# Mutations at an antibody interface with a diatom ClpS domain

The surface covered by the antibody was a largely acidic patch, formed from two helical segments and the neighbouring strands and loops. It belonged to an adaptor protein ClpS core domain-containing protein from Coscinodiscophyceae, of which the sequence below may represent a single domain. All structures and effects on binding described here were inferred by computation, and none was observed experimentally.

Target sequence: MTLSAGPAVLDKPATKKEEKVDKEAKKESAGAKSKGWAVRLYNDPMNKREFVARCLTEVCGLNDGSAYQVMMAAHQFGRSVIGNYHLEMAELYRDQLTEHGLVVDMVPLDDE

Starting antibody Fv: VH: QVQLVESGGGLIQPGGSLRLSCAASGFTFRGYDMSWVRQAPGKGLEWVSVINSGGRTYYADSVKGRFTISRDNSKNTLYLQMNSLRAEDTAVYYCARHAYSPFVLKYWGQGTLVTVSS VL: QSALTQPPSASGSPGQSVTISCTGTSSDVGNLNFVSWYQQHPGKAPKLMIYEVTERPSGVPDRFSGSKSGNTASLTVSGLQAEDEADYYCSSRGNSKGSIVFGGGTKLTVL

Modelled complex:
Amino acid sequence: MTLSAGPAVLDKPATKKEEKVDKEAKKESAGAKSKGWAVRLYNDPMNKREFVARCLTEVCGLNDGSAYQVMMAAHQFGRSVIGNYHLEMAELYRDQLTEHGLVVDMVPLDDE
Amino acid sequence: QVQLVESGGGLIQPGGSLRLSCAASGFTFRGYDMSWVRQAPGKGLEWVSVINSGGRTYYADSVKGRFTISRDNSKNTLYLQMNSLRAEDTAVYYCARHAYSPFVLKYWGQGTLVTVSS
Amino acid sequence: QSALTQPPSASGSPGQSVTISCTGTSSDVGNLNFVSWYQQHPGKAPKLMIYEVTERPSGVPDRFSGSKSGNTASLTVSGLQAEDEADYYCSSRGNSKGSIVFGGGTKLTVL
Repeated sequence: MTLSAGPAVLDKPATKKEEKVDKEAKKESAGAKSKGWAVRLYNDPMNKREFVARCLTEVCGLNDGSAYQVMMAAHQFGRSVIGNYHLEMAELYRDQLTEHGLVVDMVPLDDE
Repeated sequence: QVQLVESGGGLIQPGGSLRLSCAASGFTFRGYDMSWVRQAPGKGLEWVSVINSGGRTYYADSVKGRFTISRDNSKNTLYLQMNSLRAEDTAVYYCARHAYSPFVLKYWGQGTLVTVSS
Repeated sequence: QSALTQPPSASGSPGQSVTISCTGTSSDVGNLNFVSWYQQHPGKAPKLMIYEVTERPSGVPDRFSGSKSGNTASLTVSGLQAEDEADYYCSSRGNSKGSIVFGGGTKLTVL
């Protein structure tokens, strides 16, 4: 007798709630317009800290101090920015770091 | 509007080959990583393969050496070449577009059924 | 292999809250924030409900929320509605490069 999804039934309006901003949708909009990209390192307990720092120096050209700081920030906070690059370089570094077994992404830089 | 439409599924004998296609629209195809995910009848989801925006590929162990993922950015199309098919490859195959966030499959097609049977 | 364990079923009455667990290890759930949740109605493709443990994409009602404690991630559906009856899968980083691992799925029944 009762069918699924008959005429729309409007629930009594509740107090309007502020909707949370969808961070992924914001990044997609920025990516369509962006000329700069952040390459970010994620913490991954499968990788030893010394190995991570070495990958950053060898792939991205970070000096030892900067590579250590990036690696430790990812360890402490879960994620750290390796650097900001234009598209082609960001893609290269993201791909090369991934081939070494690191978890990385690249996201468009926000306008200020 | 993001759309992903799979095609190329069908009935095939064990040992045979089949090529799946996924036509993409509504987004800048070349900028996103793409995956295939399969689901055997009555079973759960199993990730099969990914090709990143730069063209690098990775595979589940169950399909390495038999399946090849590829993309043609000029045609906004993702492919899965499946060789040496086995009965356990029987599944609905979904095309999925990744988010920028790692390991996130944000948009899915409706799937195409591959049946591997005598 | 199968890295993520979910209960095979869960149930609740309309208006109540239900929590679905997803238990892994420190290397896929505990020390990483890559857990996602997907909803799948019969005959349909999965739909992303939660990513990065707690983030909700646009179009997903705020009664869906995610959390984790230790090696267990959780999806909570509050204000349960009939259309929430579906299969739910968690996912995370897999053991090999580029891979994604899914939980076995939980059939949520609305009584």

Residues are numbered sequentially along each chain, not by an antibody numbering scheme. Each variant was compared with the baseline, the best design up to that point, which was initially the starting Fv.

## Light-chain K97Q

K97Q, in CDR-L3, was predicted to be damaging. Light-chain Lys97 had lain against target Glu99 and formed a hydrogen bond to its backbone. Glutamine can also donate hydrogen bonds, but it is shorter and uncharged, and so may have been less suited to this acidic site. The variant could not be positioned reliably on the target, and lysine was retained.

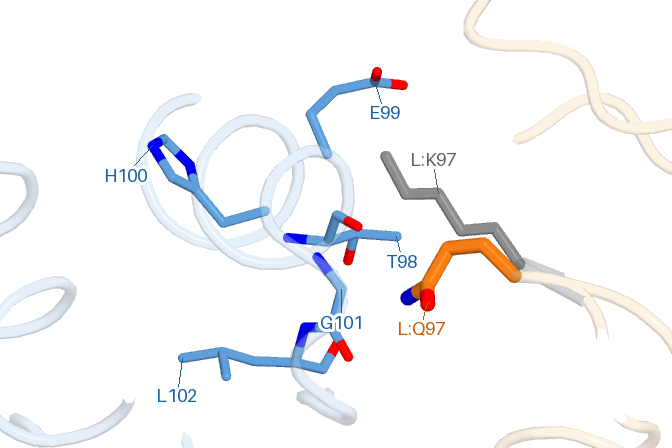
Light-chain K97Q, laid onto the earlier design's pose near target Thr98, Glu99 and Gly101, with the old side chain in gray, the new one in orange and target residues in blue. The close-ups each come from a single predicted structure, whose polar contacts are dashed; some don't hold up in repeat predictions, and the text doesn't count them.

## Heavy-chain R56Y

A severely damaging effect was predicted for R56Y in CDR-H2. Heavy-chain Arg56 had rested on target Asp95 and Glu99, a helical turn apart, and formed a salt bridge with the latter. Tyrosine offered bulk but no charge to complement these carboxylates. No dependable model of the complex emerged, and the baseline was unchanged.

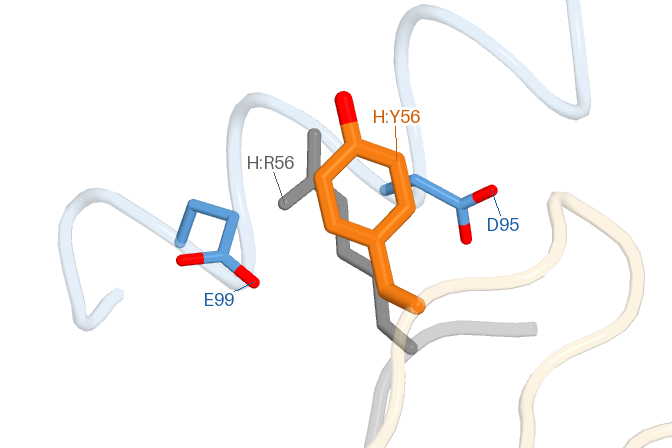
Heavy-chain R56Y beside target Asp95 and Glu99.

## Light-chain R93K

The conservative CDR-L3 mutation R93K was predicted to be advantageous. Light-chain Arg93 had formed a salt bridge with Asp44 in a target loop. Lysine preserved it and also packed against target Val103, while light-chain Leu32 came into contact with Asp44. The slimmer side chain probably fitted better between the loop and the hydrophobic strand residue. This variant became the baseline.

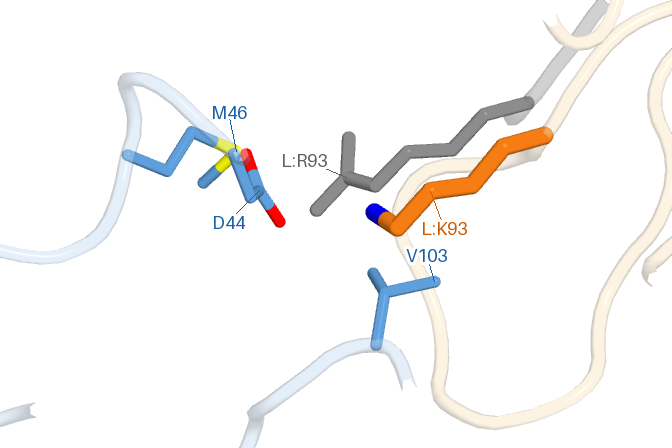
Light-chain R93K with target Asp44, Met46 and Val103.

## Heavy-chain G54V

G54V, in CDR-H2, was predicted to be highly damaging. Heavy-chain Gly54 had only grazed target Glu91 and Arg94, and with valine the binding geometry became uncertain. A branched, nonpolar side chain may have crowded these charged residues without offering hydrogen bonds, or it may have strained the loop. The mutation was discarded.

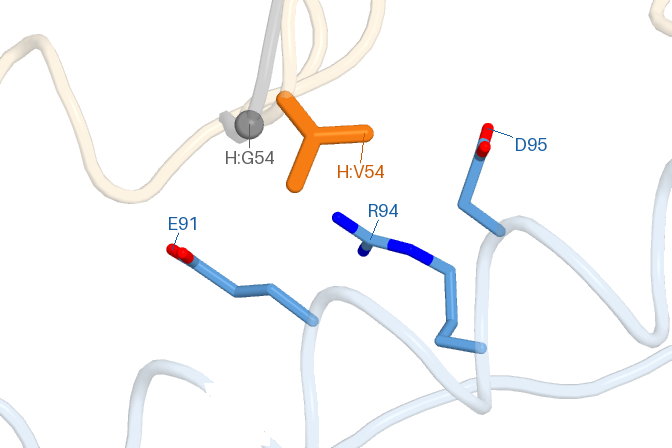
Heavy-chain G54V facing target Glu91, Arg94 and Asp95.

## Light-chain K97G

Removing the side chain at this CDR-L3 position, in K97G, was predicted to be damaging. In the current baseline, light-chain Lys97 made a salt bridge with target Glu99 in addition to its earlier contacts. Glycine lost them all and merely brushed target Thr98. A new salt bridge between heavy-chain Asp33 and target Arg94 apparently did not compensate. Together with K97Q, this suggested a need for a long, positive side chain, and lysine stayed.

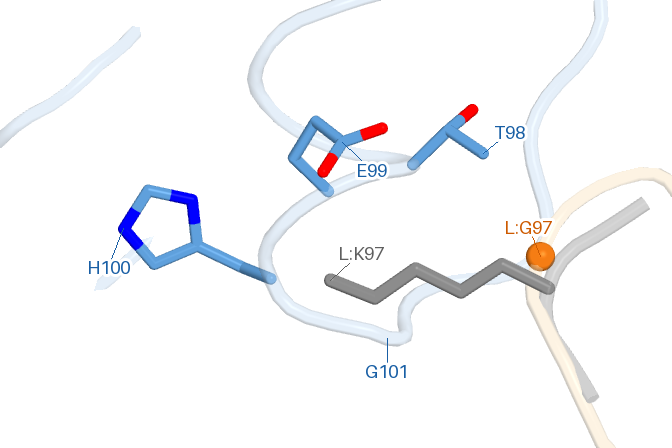
Light-chain K97G near target Thr98, Glu99, His100 and Gly101.

## Heavy-chain S53P

The prediction for S53P, in CDR-H2, was strongly damaging. Heavy-chain Ser53 had been hydrogen-bonded to target Glu91 and Arg94. Proline has neither a hydroxyl nor a backbone amide hydrogen, and it restricts loop conformation. Any of these could have mattered, but the complex was modelled too uncertainly to distinguish them. Serine was kept.

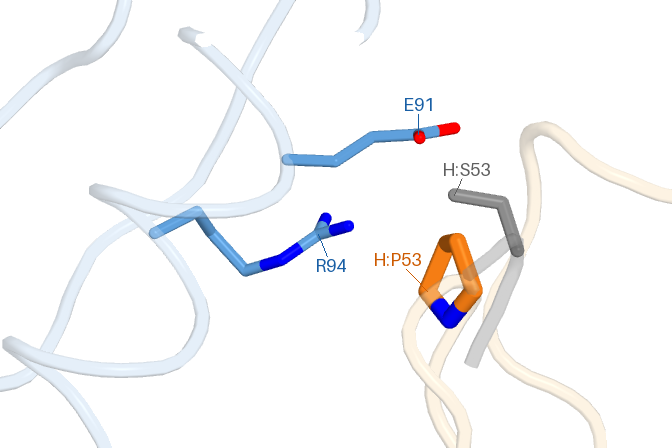
Heavy-chain S53P beside target Glu91 and Arg94.

## Heavy-chain A99Y

Enlarging a CDR-H3 residue through A99Y was predicted to be damaging. Tyrosine packed against target Glu24, as heavy-chain Ala99 had, but its neighbours rearranged. Heavy-chain Tyr100 lost its backbone hydrogen bond to Glu24 and its packing with target Glu28 and Trp37, touching Lys23 instead. Heavy-chain Tyr32 gained contacts with target Lys27 and the Glu28 backbone. The larger ring seemed to have displaced a well-seated Tyr100, and it was not adopted.

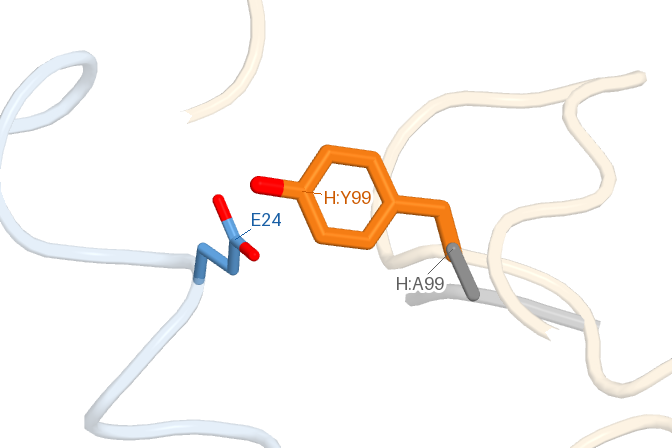
Heavy-chain A99Y against target Glu24.

## Heavy-chain Y58K

Y58K, in CDR-H2, was predicted to be very damaging. Heavy-chain Tyr58 had both packed against target Glu99 and formed a hydrogen bond with it. Although lysine complements glutamate in charge, the variant had no well-defined placement on the target. The rigid ring and its hydroxyl may have mattered more than another cation where heavy-chain Arg56 and light-chain Lys97 already converged. The baseline stood.

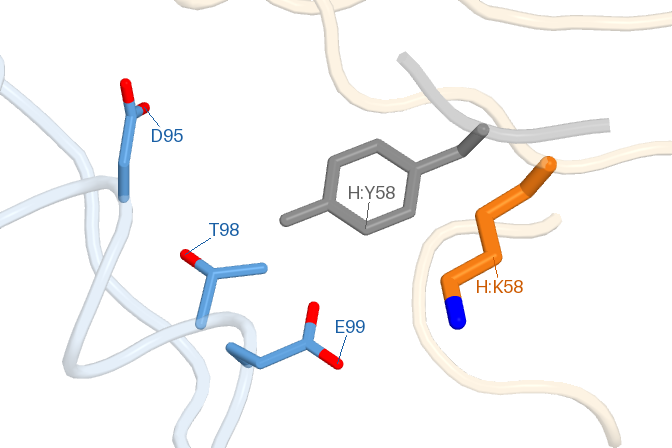
Heavy-chain Y58K with target Asp95, Thr98 and Glu99.

## Heavy-chain A99G

Shrinking the CDR-H3 alanine, in A99G, was predicted to be damaging. Packing against target Glu24 gave way to marginal contact with Glu24 and Glu28, and heavy-chain Ser101 lost a hydrogen bond to target Lys27. Alanine was retained. Its methyl group appeared to fill a small space that glycine left empty and tyrosine overfilled.

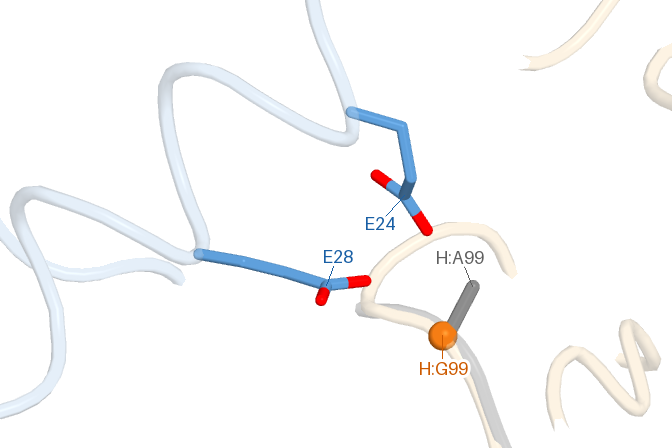
Heavy-chain A99G near target Glu24 and Glu28.

## Light-chain Y51F

The framework mutation Y51F was predicted to be tolerated, with essentially no change. Light-chain Tyr51 had formed a hydrogen bond to the target Glu24 backbone in the starting model, but in the current baseline it only skimmed Asp22 and Glu24. Phenylalanine made no persistent contact, so the hydroxyl seemed to contribute little. With nothing gained, tyrosine remained.

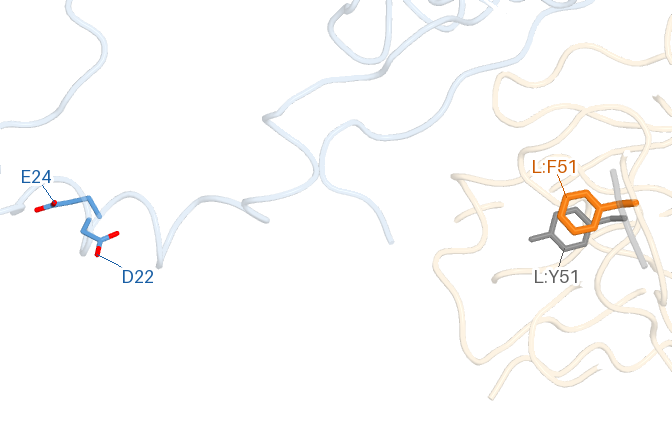
Light-chain Y51F near target Asp22 and Glu24.

## Heavy-chain R56N

For R56N, in CDR-H2, the predicted effect was severely damaging. Asparagine, short and neutral, could not reproduce the salt bridge from heavy-chain Arg56 to target Glu99 and was unlikely to match its packing on Asp95. The docking of this variant was unreliable, and arginine was kept. Since neither an aromatic nor a small polar residue had served, positive charge with a long reach was the likely requirement.

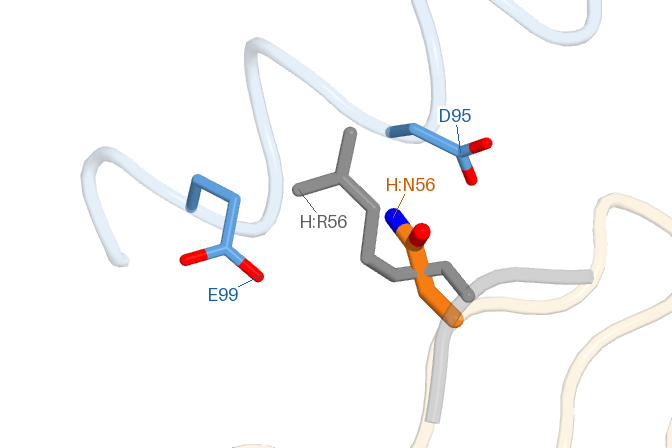
Heavy-chain R56N beside target Asp95 and Glu99.

## Heavy-chain G31L

G31L, in CDR-H1, was predicted to be advantageous. Heavy-chain Gly31 had made no stable contact, whereas leucine reached target Trp37, Leu87 and the target's own Gly31. The gain plausibly came from covering a hydrophobic patch within an otherwise charged surface. Leucine was carried forward with light-chain R93K.

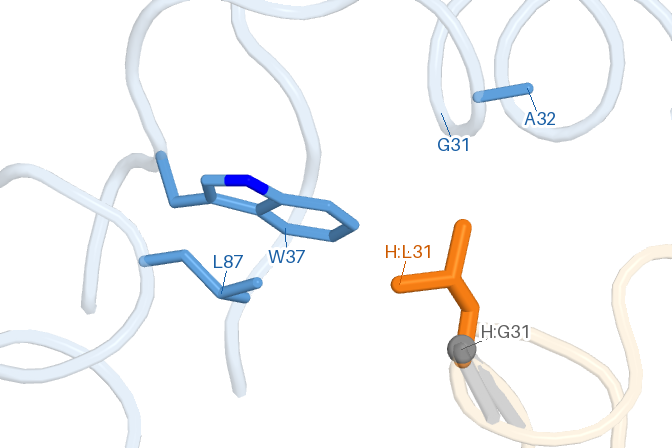
Heavy-chain G31L with target Gly31, Ala32, Trp37 and Leu87.

## Heavy-chain G54S

In CDR-H2, G54S was predicted to be advantageous. Where heavy-chain Gly54 had lain loosely over target Glu91, Arg94 and Asp95, serine packed against Glu91 and formed a hydrogen bond to Asp95. Set against the valine result, this implied that the site could accept a side chain if it was small and polar. Serine joined the baseline.

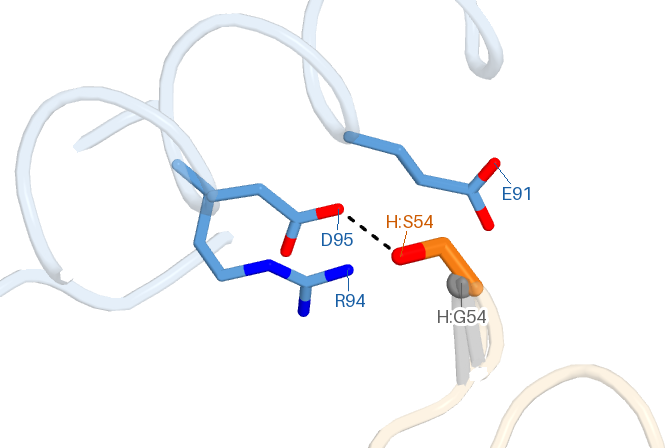
Heavy-chain G54S facing target Glu91, Arg94 and Asp95.

## Heavy-chain N52Y

An advantageous effect was predicted for N52Y in CDR-H2. Heavy-chain Asn52 gave up its hydrogen bond to target Asp95, and the tyrosine lay against Arg94, a partner well suited to an aromatic ring. Heavy-chain Asp33 also formed a salt bridge with Arg94, and heavy-chain Arg30 reached target Leu87. These gains presumably outweighed the lost bond, and the variant became the baseline.

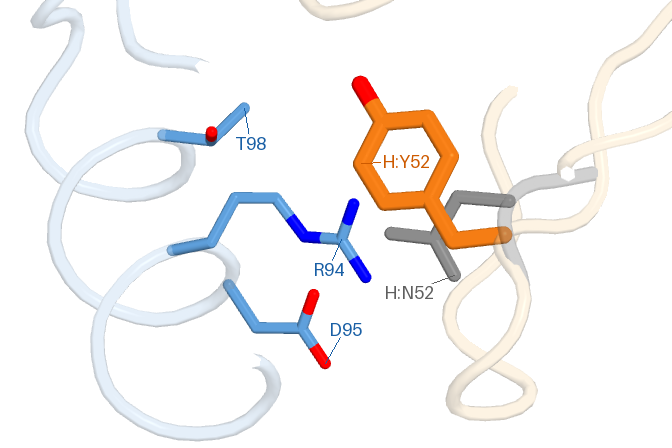
Heavy-chain N52Y with target Arg94, Asp95 and Thr98.

## Heavy-chain Y52T

Replacing that tyrosine, in Y52T, was predicted to be damaging. Threonine made only glancing contact with target Arg94 and Asp95. Heavy-chain Arg56 and Tyr58 gained packing with target Glu99, while light-chain Ser27 lost contact with target Met46. Like asparagine, threonine was probably too small to cover Arg94, and tyrosine was retained.

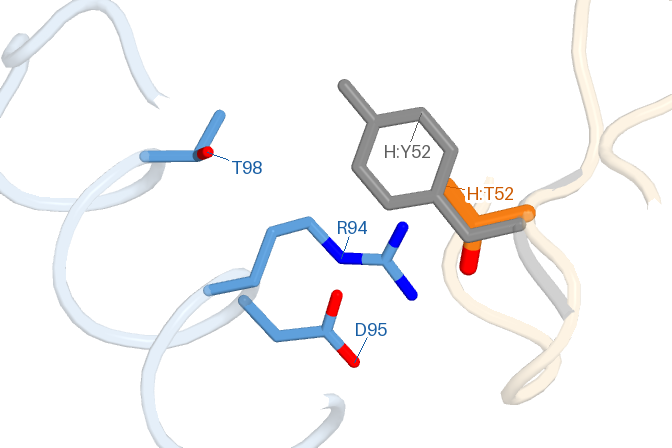
Heavy-chain Y52T near target Arg94, Asp95 and Thr98.

## The final design

The best design combined heavy-chain G31L/N52Y/G54S with light-chain R93K. It was predicted to be far better than the starting Fv, and its interface was modelled with confidence. Light-chain Lys93 still packed against target Val103, although its salt bridge with Asp44 was no longer evident.

Final antibody Fv: VH: QVQLVESGGGLIQPGGSLRLSCAASGFTFRLYDMSWVRQAPGKGLEWVSVIYSSGRTYYADSVKGRFTISRDNSKNTLYLQMNSLRAEDTAVYYCARHAYSPFVLKYWGQGTLVTVSS VL: QSALTQPPSASGSPGQSVTISCTGTSSDVGNLNFVSWYQQHPGKAPKLMIYEVTERPSGVPDRFSGSKSGNTASLTVSGLQAEDEADYYCSSKGNSKGSIVFGGGTKLTVL

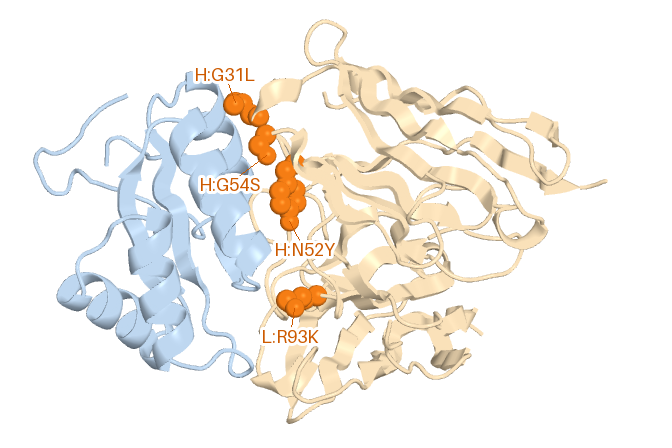
The final complex, with the target in pale blue, the antibody in pale orange and the side chains that differ from the start as orange spheres.

## What the target wanted from a binder

The predictions placed the greatest demands on CDR-H2, along the target helix bearing Glu91, Arg94, Asp95 and Glu99. They favored small hydroxyl side chains at heavy-chain positions 53 and 54, and an aromatic ring at 52 against Arg94. Around Glu99 they favored long cations at heavy-chain 56 and light-chain 97, with tyrosine at heavy-chain 58.

Elsewhere, the models preferred leucine at heavy-chain 31 over target Trp37 and Leu87, and lysine at light-chain 93 beside target Val103. Alanine at heavy-chain 99 suited target Glu24 and left heavy-chain Tyr100 seated on Trp37. The hydroxyl of light-chain Tyr51 appeared dispensable.

The predictions argued against neutralizing the cations at Glu99, exchanging heavy-chain Tyr58 for lysine, placing proline at heavy-chain 53 or valine at 54, and either enlarging or removing the side chain at heavy-chain 99.